The starting design is a nanobody of 118 residues, modelled against the 2-phospho-L-lactate guanylyltransferase of Acidimicrobiales.

Target sequence: MEAAVLVPIKAFRNAKGRLAPTVSPAARADLARMMAARVLAAARPSTPFVVCDDDDVAAWAGEQGAEVLWTPGLGLNGAVDHAATVVAGKGFDHVVIAHGDLPLATTFEHLITDGVVTLVPDHRLDGTNVQTRPAAVDLPAAYGAGSFRHHLVAALERGLTVRVVTDPLLARDVDTIADLDELGITFGEGGACSGAVS

Starting nanobody: QVQLVESGGGLVQPGGSLRLSCAASGFTFSNLVMNWYRQVPGQGLEWVTSIDTDGSTDYADSVKGRFTVSRDNPKSTVSLQMNSLKPEDTGVYYCMAEGGDGYIEMHWGQGTQVTVSS

Here is the predicted structure of the unmutated complex.
Amino acid sequence: MEAAVLVPIKAFRNAKGRLAPTVSPAARADLARMMAARVLAAARPSTPFVVCDDDDVAAWAGEQGAEVLWTPGLGLNGAVDHAATVVAGKGFDHVVIAHGDLPLATTFEHLITDGVVTLVPDHRLDGTNVQTRPAAVDLPAAYGAGSFRHHLVAALERGLTVRVVTDPLLARDVDTIADLDELGITFGEGGACSGAVS
Amino acid sequence: QVQLVESGGGLVQPGGSLRLSCAASGFTFSNLVMNWYRQVPGQGLEWVTSIDTDGSTDYADSVKGRFTVSRDNPKSTVSLQMNSLKPEDTGVYYCMAEGGDGYIEMHWGQGTQVTVSS
């Protein structure tokens, strides 16, 4: 089975706004790059795609060995929907949609099951940190507050086979100062990021 | 491949009864916590009842005393006996199996429609 992993990434300079003013813009960008790189590495052996509309993110994605799916002006949900359609047209059997801010991600392989929509909620059971599904499945993206419940209901209403996995590593996203504290993430001079995983 | 298939839904008048069944395949059924959820169109999912691996049951307040969940491990089935049905019990009823090795996984069935109307 051939799977594509879609990682939507916004401009690093605009990343993690809830960490301001405590964490500098440079440090927020370094954190975002570090987490996104870990998510892309977790995609192996599946094929990683960065979904973006920012030139610096696209150049960075090339450095990571990821193909770029260019999606200007669509917003998160439009970008995800477009990217899923593109990779279905490329002949992938399955698609994984993963947020780029999952610092404990190591693999998505256990989430890929033929014919099954899998949802991995965040630790608050509010957002959708990872979604997997057959590439041919049409499930409109509804990311945002309450997206886990919206995706679950939408999949059930469409008669799709649904599995929910509460994965402690994939449920951890970084959005707030409290998340940084819980993961032990600290910043050196110049914004260099350390801590989390390992 | 794992599968849950619900059956037994239908149209019933207020005060009537229905019995739902959920057949599981591809699981070690005796290790699963089995659940029933329901959804009114355009609203979120509502938990209805659970039956644990040891046969312990729990119910939402809105259905206590009217609904009874049971399991038949040799047949890999869970059943929901619904008595004294009310219009507000109308919805799509989903079977959900909870379990897994190393992770908590929740597997959902396709749903069966229950309509309570005069």
């Amino acid at each position: 089975m051939e799977a594509a992993v879609l990682v939507p990434i916004k401009a690093f300079r605009n990343a993690k706004g809830r960490l301001a003013p405590t964490v500098s813009p440079a440090a927020r960008a370094d954190l975002a790059r570090m987490m996104a790189a870990r998510v892309l590495a977790a995609a192996r052996p599946s094929t990683p795609f960065v979904v973006c509309d920012d030139d610096d993110v696209a150049a960075w994605a090339g450095e990571q060995g990821a193909e770029v799916l260019w999606t200007p002006g669509l917003g998160l949900n439009g970008a995800v929907d477009h990217a899923a359609t593109v990779v279905a047209g490329k002949g992938f059997d399955h698609v994984v949609i993963a947020h780029g801010d999952l610092p404990l991600a190591t693999t998505f392989e256990h989430l890929i099951t033929d014919g099954v929509v899998t949802l991995v909620p965040d630790h608050r059971l509010d957002g959708t940190n990872v979604q997997t599904r057959p590439a041919a499945v049409d499930l409109p993206a509804a990311y945002g507050a309450g997206s886990f419940r919206h995706h679950l209901v939408a999949a059930l209403e469409r008669g799709l086979t649904v599995r929910v996995v509460t994965d402690p590593l994939l449920a951890r996203d970084v959005d707030t100062i409290a998340d940084l504290d819980e993961l032990g993430i600290t910043f050196g001079e110049g914004g260099a990021c350390s801590g989390a995983v390992s | 491949q794992v599968q849950l298939v619900e059956s037994g839904g239908g149209l019933v008048q207020p005060g009537g009864s229905l019995r739902l069944s959920c057949a599981a395949s591809g699981f070690t059924f005796s290790n699963l916590v089995m659940n029933w959820y329901r959804q009114v169109p355009g609203q979120g999912l509502e938990w209805v009842t659970s039956i644990d691996t040891d046969g312990s049951t729990d119910y939402a307040d809105s259905v206590k005393g009217r609904f009874t969940v049971s399991r038949d491990n040799p047949k890999s089935t869970v059943s929901l006996q619904m008595n004294s049905l009310k219009p507000e019990d109308t919805g799509v009823y989903y079977c959900m199996a909870e379990g897994g090795d190393g992770y908590i996984e929740m597997h959902w069935g396709q749903g069966t429609q229950v309509t309570v109307s005069s």

With both chains numbered sequentially, the binder's CDR3 runs alongside a target strand. Ile104, Met106 and the framework's Trp108 pair their backbones with the target's Thr166, Val164 and Val162, while Glu105 forms a salt bridge with the target's Arg163. The binder's Leu45, Tyr94 and Trp108 gather around Leu156 on a target helix.

All structures and binding changes here are computed, not measured. Each mutant is compared with its parent, the best design so far.

## Positions 103 and 104

How do Tyr103 to Arg and Ile104 to Leu affect the predicted favourability of binding? It drops sharply. The parent's Tyr103 rests against the target's His110, Val165, Asp167 and Pro168. The mutant has no reliable pose, so neither mutation can be singled out.

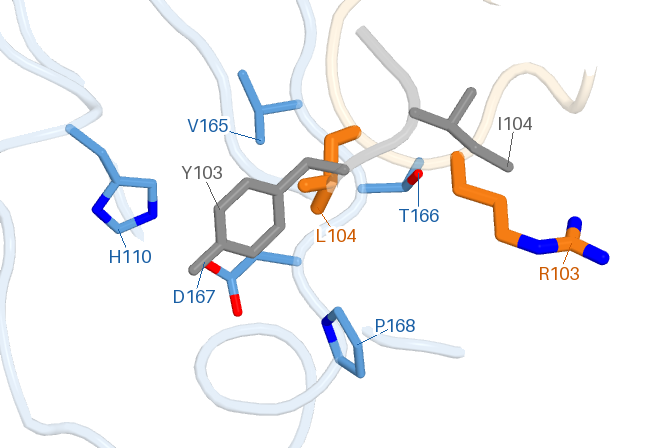
Tyr103 to Arg and Ile104 to Leu on the parent's pose near target Thr166 and Asp167, with old side chains gray, new ones orange and target residues blue. Here and below, any dashes link polar atoms that lie close in one sampled model; only those that persist from model to model count as bonds in the text.

## Positions 104 and 107

Do Ile104 to Lys and His107 to Gly enhance predicted affinity? No, it is greatly diminished. Glycine removes the ring that lies against the target's Arg163, which may contribute, but the model cannot place this mutant with confidence.

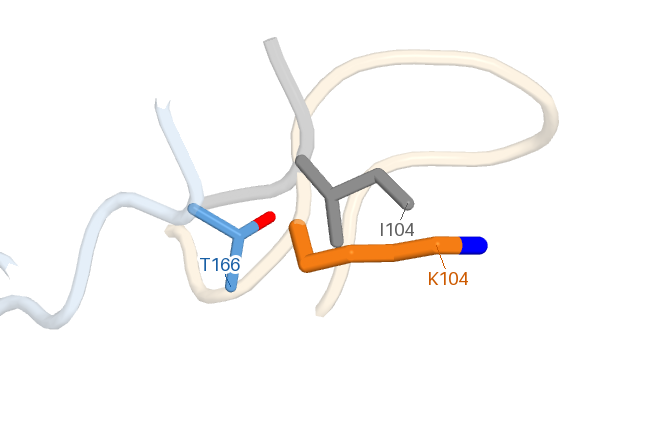
Ile104 to Lys on the parent's pose, beside target Thr166.

## Position 106

How does modelled binding shift with Met106 to Pro? It shifts far downward. Met106 touches the target's Val164 and pairs with its backbone. Proline has no amide hydrogen to donate, which could explain why no dependable pose emerges.

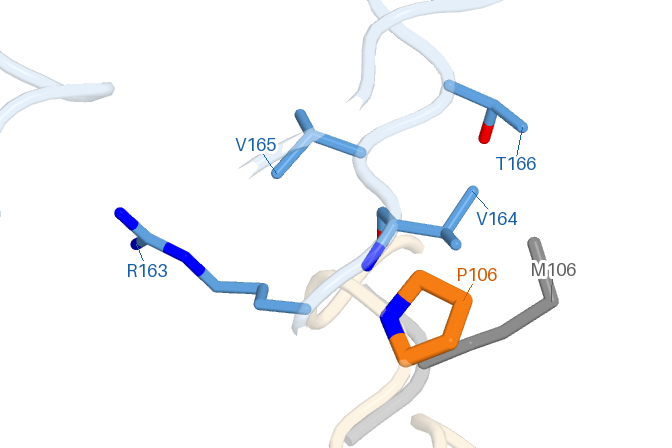
Met106 to Pro on the parent's pose, beside target Val164.

## Position 104

What does Ile104 to Pro do to predicted binding? It becomes much less favourable, and the pose is uncertain. Ile104 hydrogen-bonds to the target's Thr166 through its backbone, so proline probably disrupts strand pairing here too.

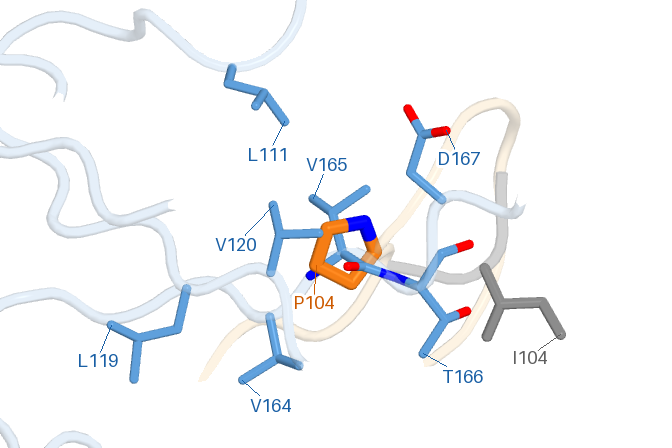
Ile104 to Pro on the parent's pose, near target Val165 and Thr166.

## Position 103

Does Tyr103 to Glu improve predicted affinity? No, it falls steeply, and no convincing pose is found. The mutation swaps an aromatic ring for a negative charge near the target's Asp167, making repulsion a plausible cause.

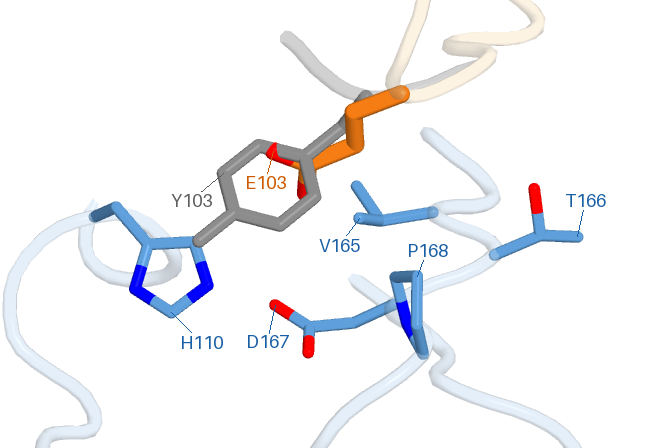
Tyr103 to Glu near target His110, Asp167 and Pro168.

## Positions 103 and 104 again

Which way does modelled binding move with Tyr103 to Glu and Ile104 to Lys? It moves far downward. Lys104 keeps the backbone bonds to the target's Thr166, but Glu103 makes no lasting contact, and the binder's Gln110 loses its hydrogen bond to the target's Thr161. Lysine does not rescue the glutamate.

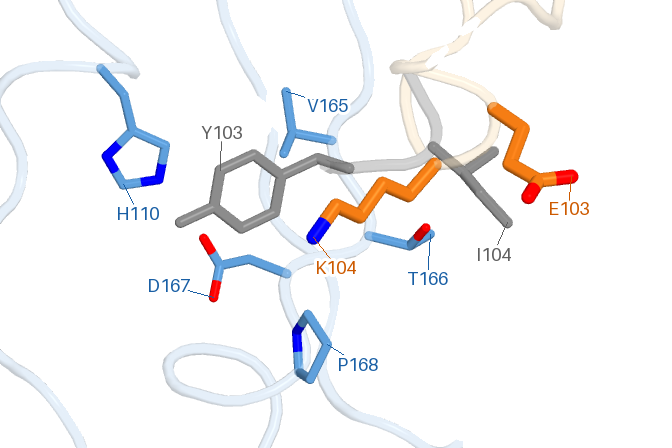
Tyr103 to Glu and Ile104 to Lys near target Thr166 and Asp167.

## Position 107

How does His107 to Trp affect the predicted favourability of binding? It goes up. Histidine lies against only the target's Arg163, whereas tryptophan also reaches Val116, so its broader ring probably buries more surface. The binder's Glu105 also moves its packing from the target's Val165 to Arg163. This mutant becomes the parent.

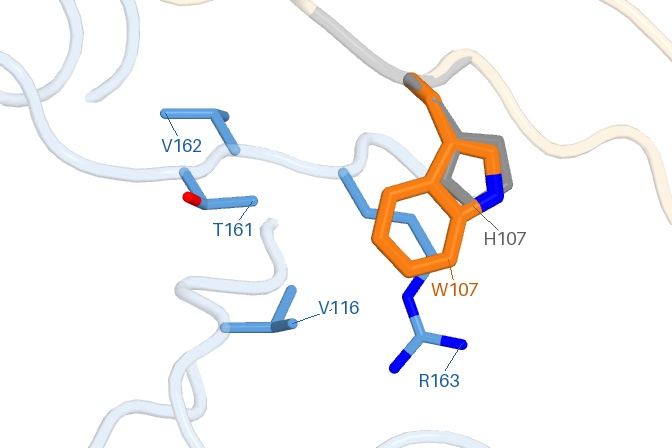
His107 to Trp beside target Val116 and Arg163.

## Positions 103 and 105

Do Tyr103 to Ile and Glu105 to Gly raise predicted affinity? No, it is much lower. Ile103 holds none of tyrosine's contacts, and Gly105 only grazes the target strand, giving up the salt bridge to Arg163. The binder's Ile104 gains contact with the target's Val165 but loses its backbone pairing with Thr166, perhaps because glycine loosens the strand.

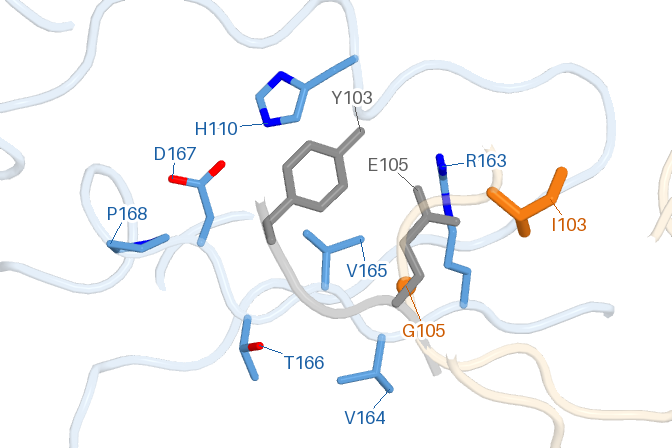
Tyr103 to Ile and Glu105 to Gly near target Arg163, Val165 and Asp167.

## Positions 105 and 107

How does modelled binding respond to Glu105 to Trp and Trp107 to Glu? It weakens greatly, leaving no trustworthy pose. Both original residues touch the target's Arg163. Swapping them keeps the composition, which suggests that the placement of acid and ring matters.

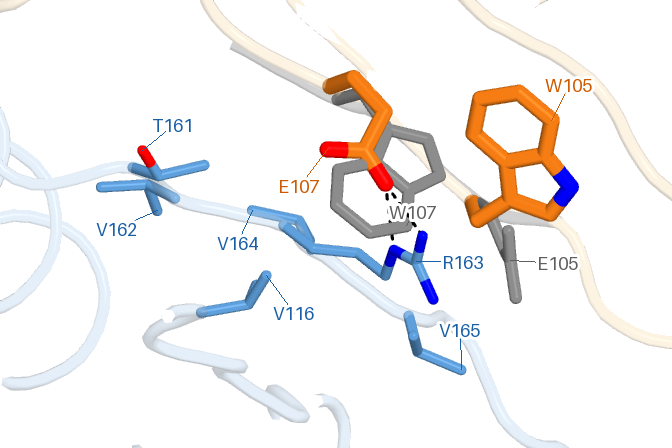
Glu105 to Trp and Trp107 to Glu near target Val116 and Arg163.

## Positions 106 and 107

What happens to predicted binding with Met106 to Tyr and Trp107 to Ser? It becomes far less favourable. Tyrosine may crowd the target's Val164, and serine is probably too short to span Val116 and Arg163, but the pose is too uncertain to tell.

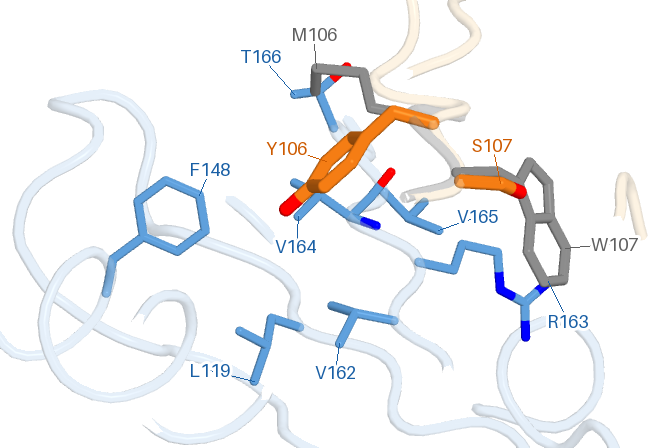
Met106 to Tyr and Trp107 to Ser on the parent's pose, near target Arg163 and Val164.

## Positions 101 and 103

Do Asp101 to Glu and Tyr103 to Arg enhance predicted affinity? Yes, they do. Arg103 keeps tyrosine's contacts with the target's His110, Val165 and Asp167 and adds a salt bridge to Asp167, while neither acid at 101 engages the target steadily. The bridge may help, though arginine fared badly alongside Leu104 and is never tested alone. Both mutations carry forward.

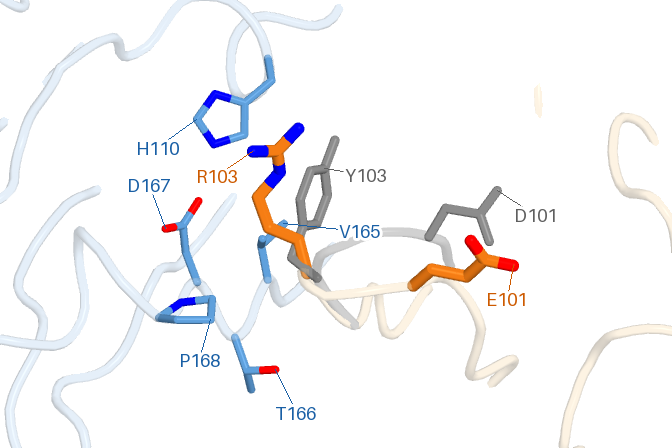
Asp101 to Glu and Tyr103 to Arg, with target His110, Val165 and Asp167.

## Positions 103 and 105 again

How does modelled binding shift with Arg103 to Asn and Glu105 to Lys? It shifts far downward, with no settled pose. The mutations remove the partners of the target's Asp167 and Arg163, and lysine may also repel that arginine.

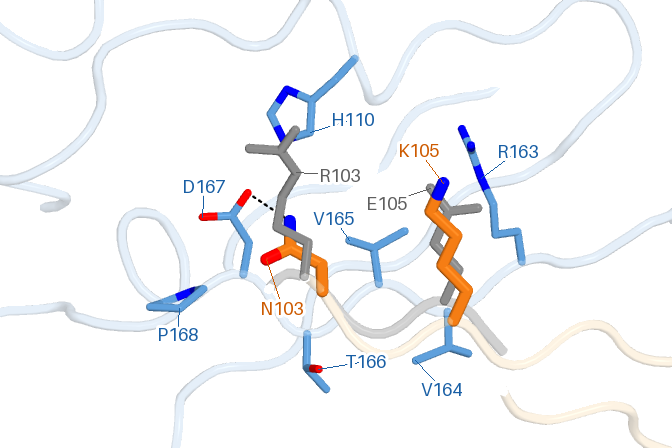
Arg103 to Asn and Glu105 to Lys near target Arg163 and Asp167.

## Positions 102 and 104

How do Gly102 to Ser and Ile104 to Leu affect the predicted favourability of binding? It goes down. Ser102, like glycine, merely brushes the target's Pro168, and Leu104 keeps the backbone pairing with Thr166 while adding a hydrogen bond to it. The binder's Glu105 moves its packing from the target's Arg163 to Val165, but the contacts offer no clear explanation.

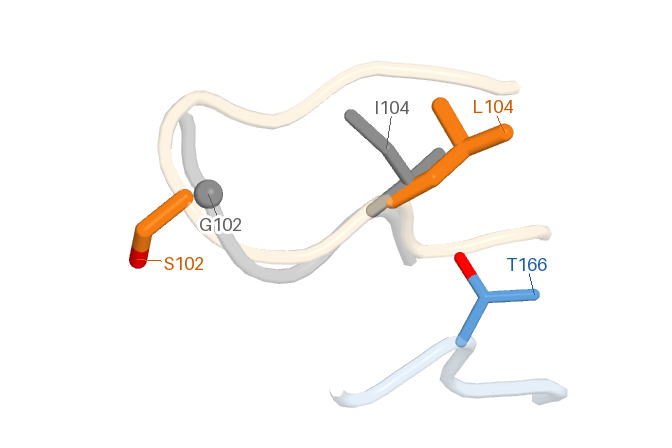
Gly102 to Ser and Ile104 to Leu, with target Thr166.

## Arginines at 102 and 104

Do Gly102 to Arg and Ile104 to Arg strengthen predicted affinity? No, it is greatly reduced. Arg102 finds no stable partner, while Arg104 stays paired with the target's Thr166 and gains contact with Pro168. The contacts do not account for the loss, though three consecutive arginines might repel one another.

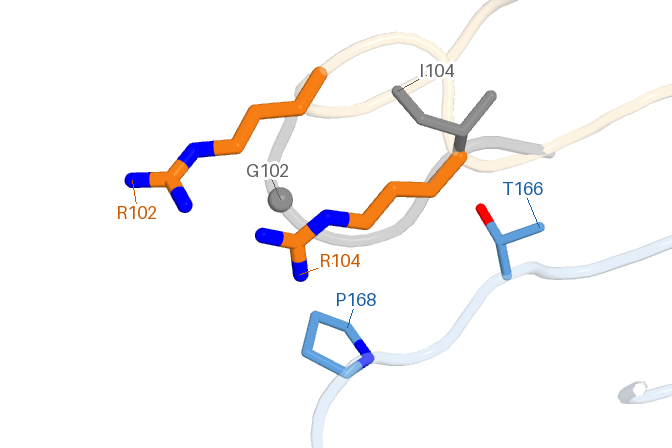
Gly102 to Arg and Ile104 to Arg, with target Thr166 and Pro168.

## Positions 99 and 103

Which way does modelled binding move with Gly99 to Tyr and Arg103 to Val? It moves upward. Val103 touches only the target's Asp167, giving up the salt bridge and the contacts with His110 and Val165. Tyr99, like glycine, makes no sustained target contact. The interface does not explain the gain, which might come from a better-organised loop. Both mutations join the parent.

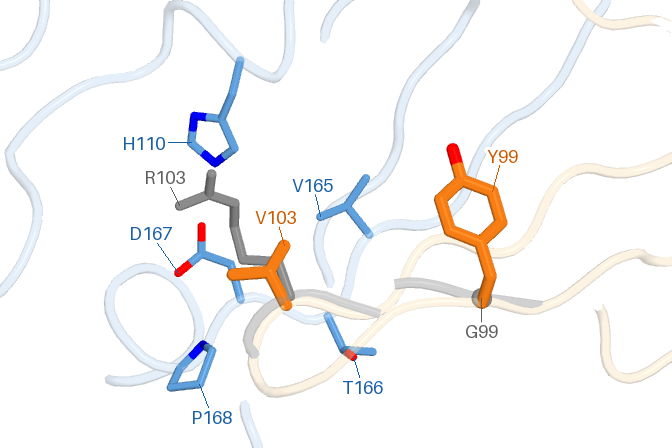
Gly99 to Tyr and Arg103 to Val, with target His110, Val165 and Asp167.

## Positions 104 and 105

What do Ile104 to Met and Glu105 to Trp do to predicted binding? It becomes much less favourable. Met104 stays paired with the target's Thr166, and Trp105 lies against His110, Arg163 and Val165 but cannot form the salt bridge. The pose shifts and the binder's Leu45 loses the target's Val153, suggesting that the added bulk fits poorly.

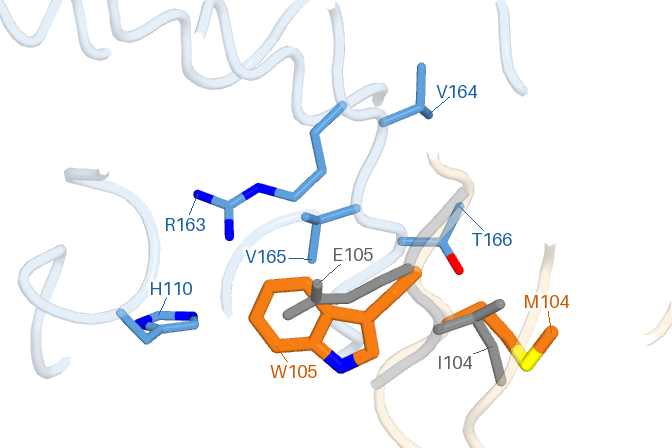
Ile104 to Met and Glu105 to Trp near target His110, Arg163 and Thr166.

## Positions 104 and 107 again

Do Ile104 to Glu and Trp107 to His enhance predicted affinity? No, it is far lower. Glu104 preserves the pairing with the target's Thr166, but His107 keeps only Arg163 and loses Val116, undoing an earlier gain. New contacts from the binder's Glu105 to target Val165, and from its Gln110 to target Gly159, apparently do not compensate.

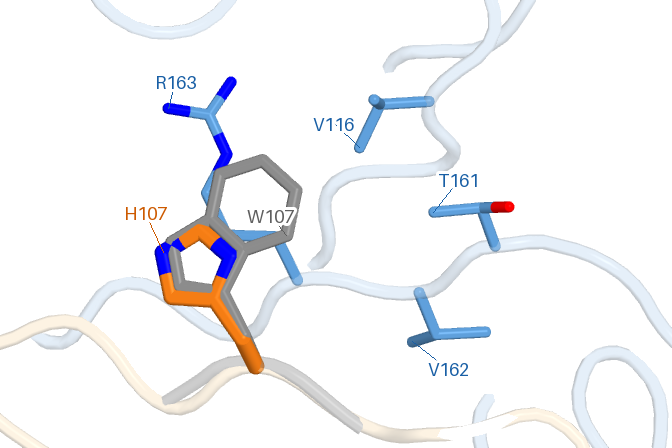
Trp107 to His beside target Val116 and Arg163.

## What this target wants

The best design carries Gly99 to Tyr, Asp101 to Glu, Tyr103 to Val and His107 to Trp. It is predicted to bind far better than the start, with a confidently modelled interface.

Final nanobody: QVQLVESGGGLVQPGGSLRLSCAASGFTFSNLVMNWYRQVPGQGLEWVTSIDTDGSTDYADSVKGRFTVSRDNPKSTVSLQMNSLKPEDTGVYYCMAEYGEGVIEMWWGQGTQVTVSS

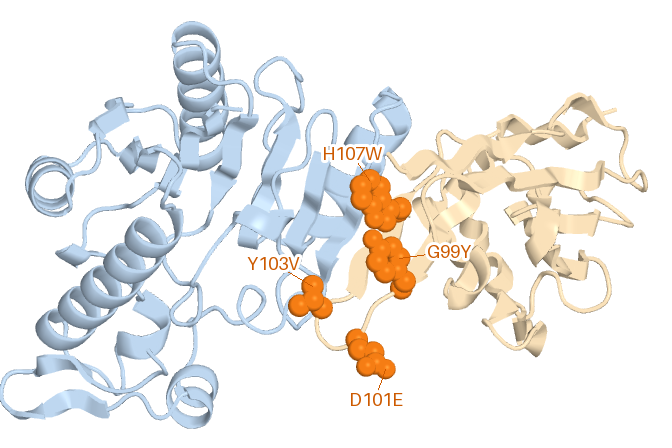
The final complex, with the target pale blue, the binder pale orange and the changed side chains as orange spheres.

The predictions favor a binder that pairs with the target's backbone through positions 104, 106 and 108, while Leu45, Tyr94 and Trp108 cover the hydrophobic patch around the target's Leu156. They favor an acid at 105 for the target's Arg163, and a large aromatic at 107 spanning Arg163 and Val116. Trp107 is the only gain isolated to one mutation.

The nonpolar Ile104 and Met106 are best kept, since every mutant replacing either scores worse, though most carry a second change. Position 103 is more permissive, accepting tyrosine, arginine or valine in the right company. The predictions argue against an acid there, against proline in the paired strand, and against giving up the salt bridge at 105.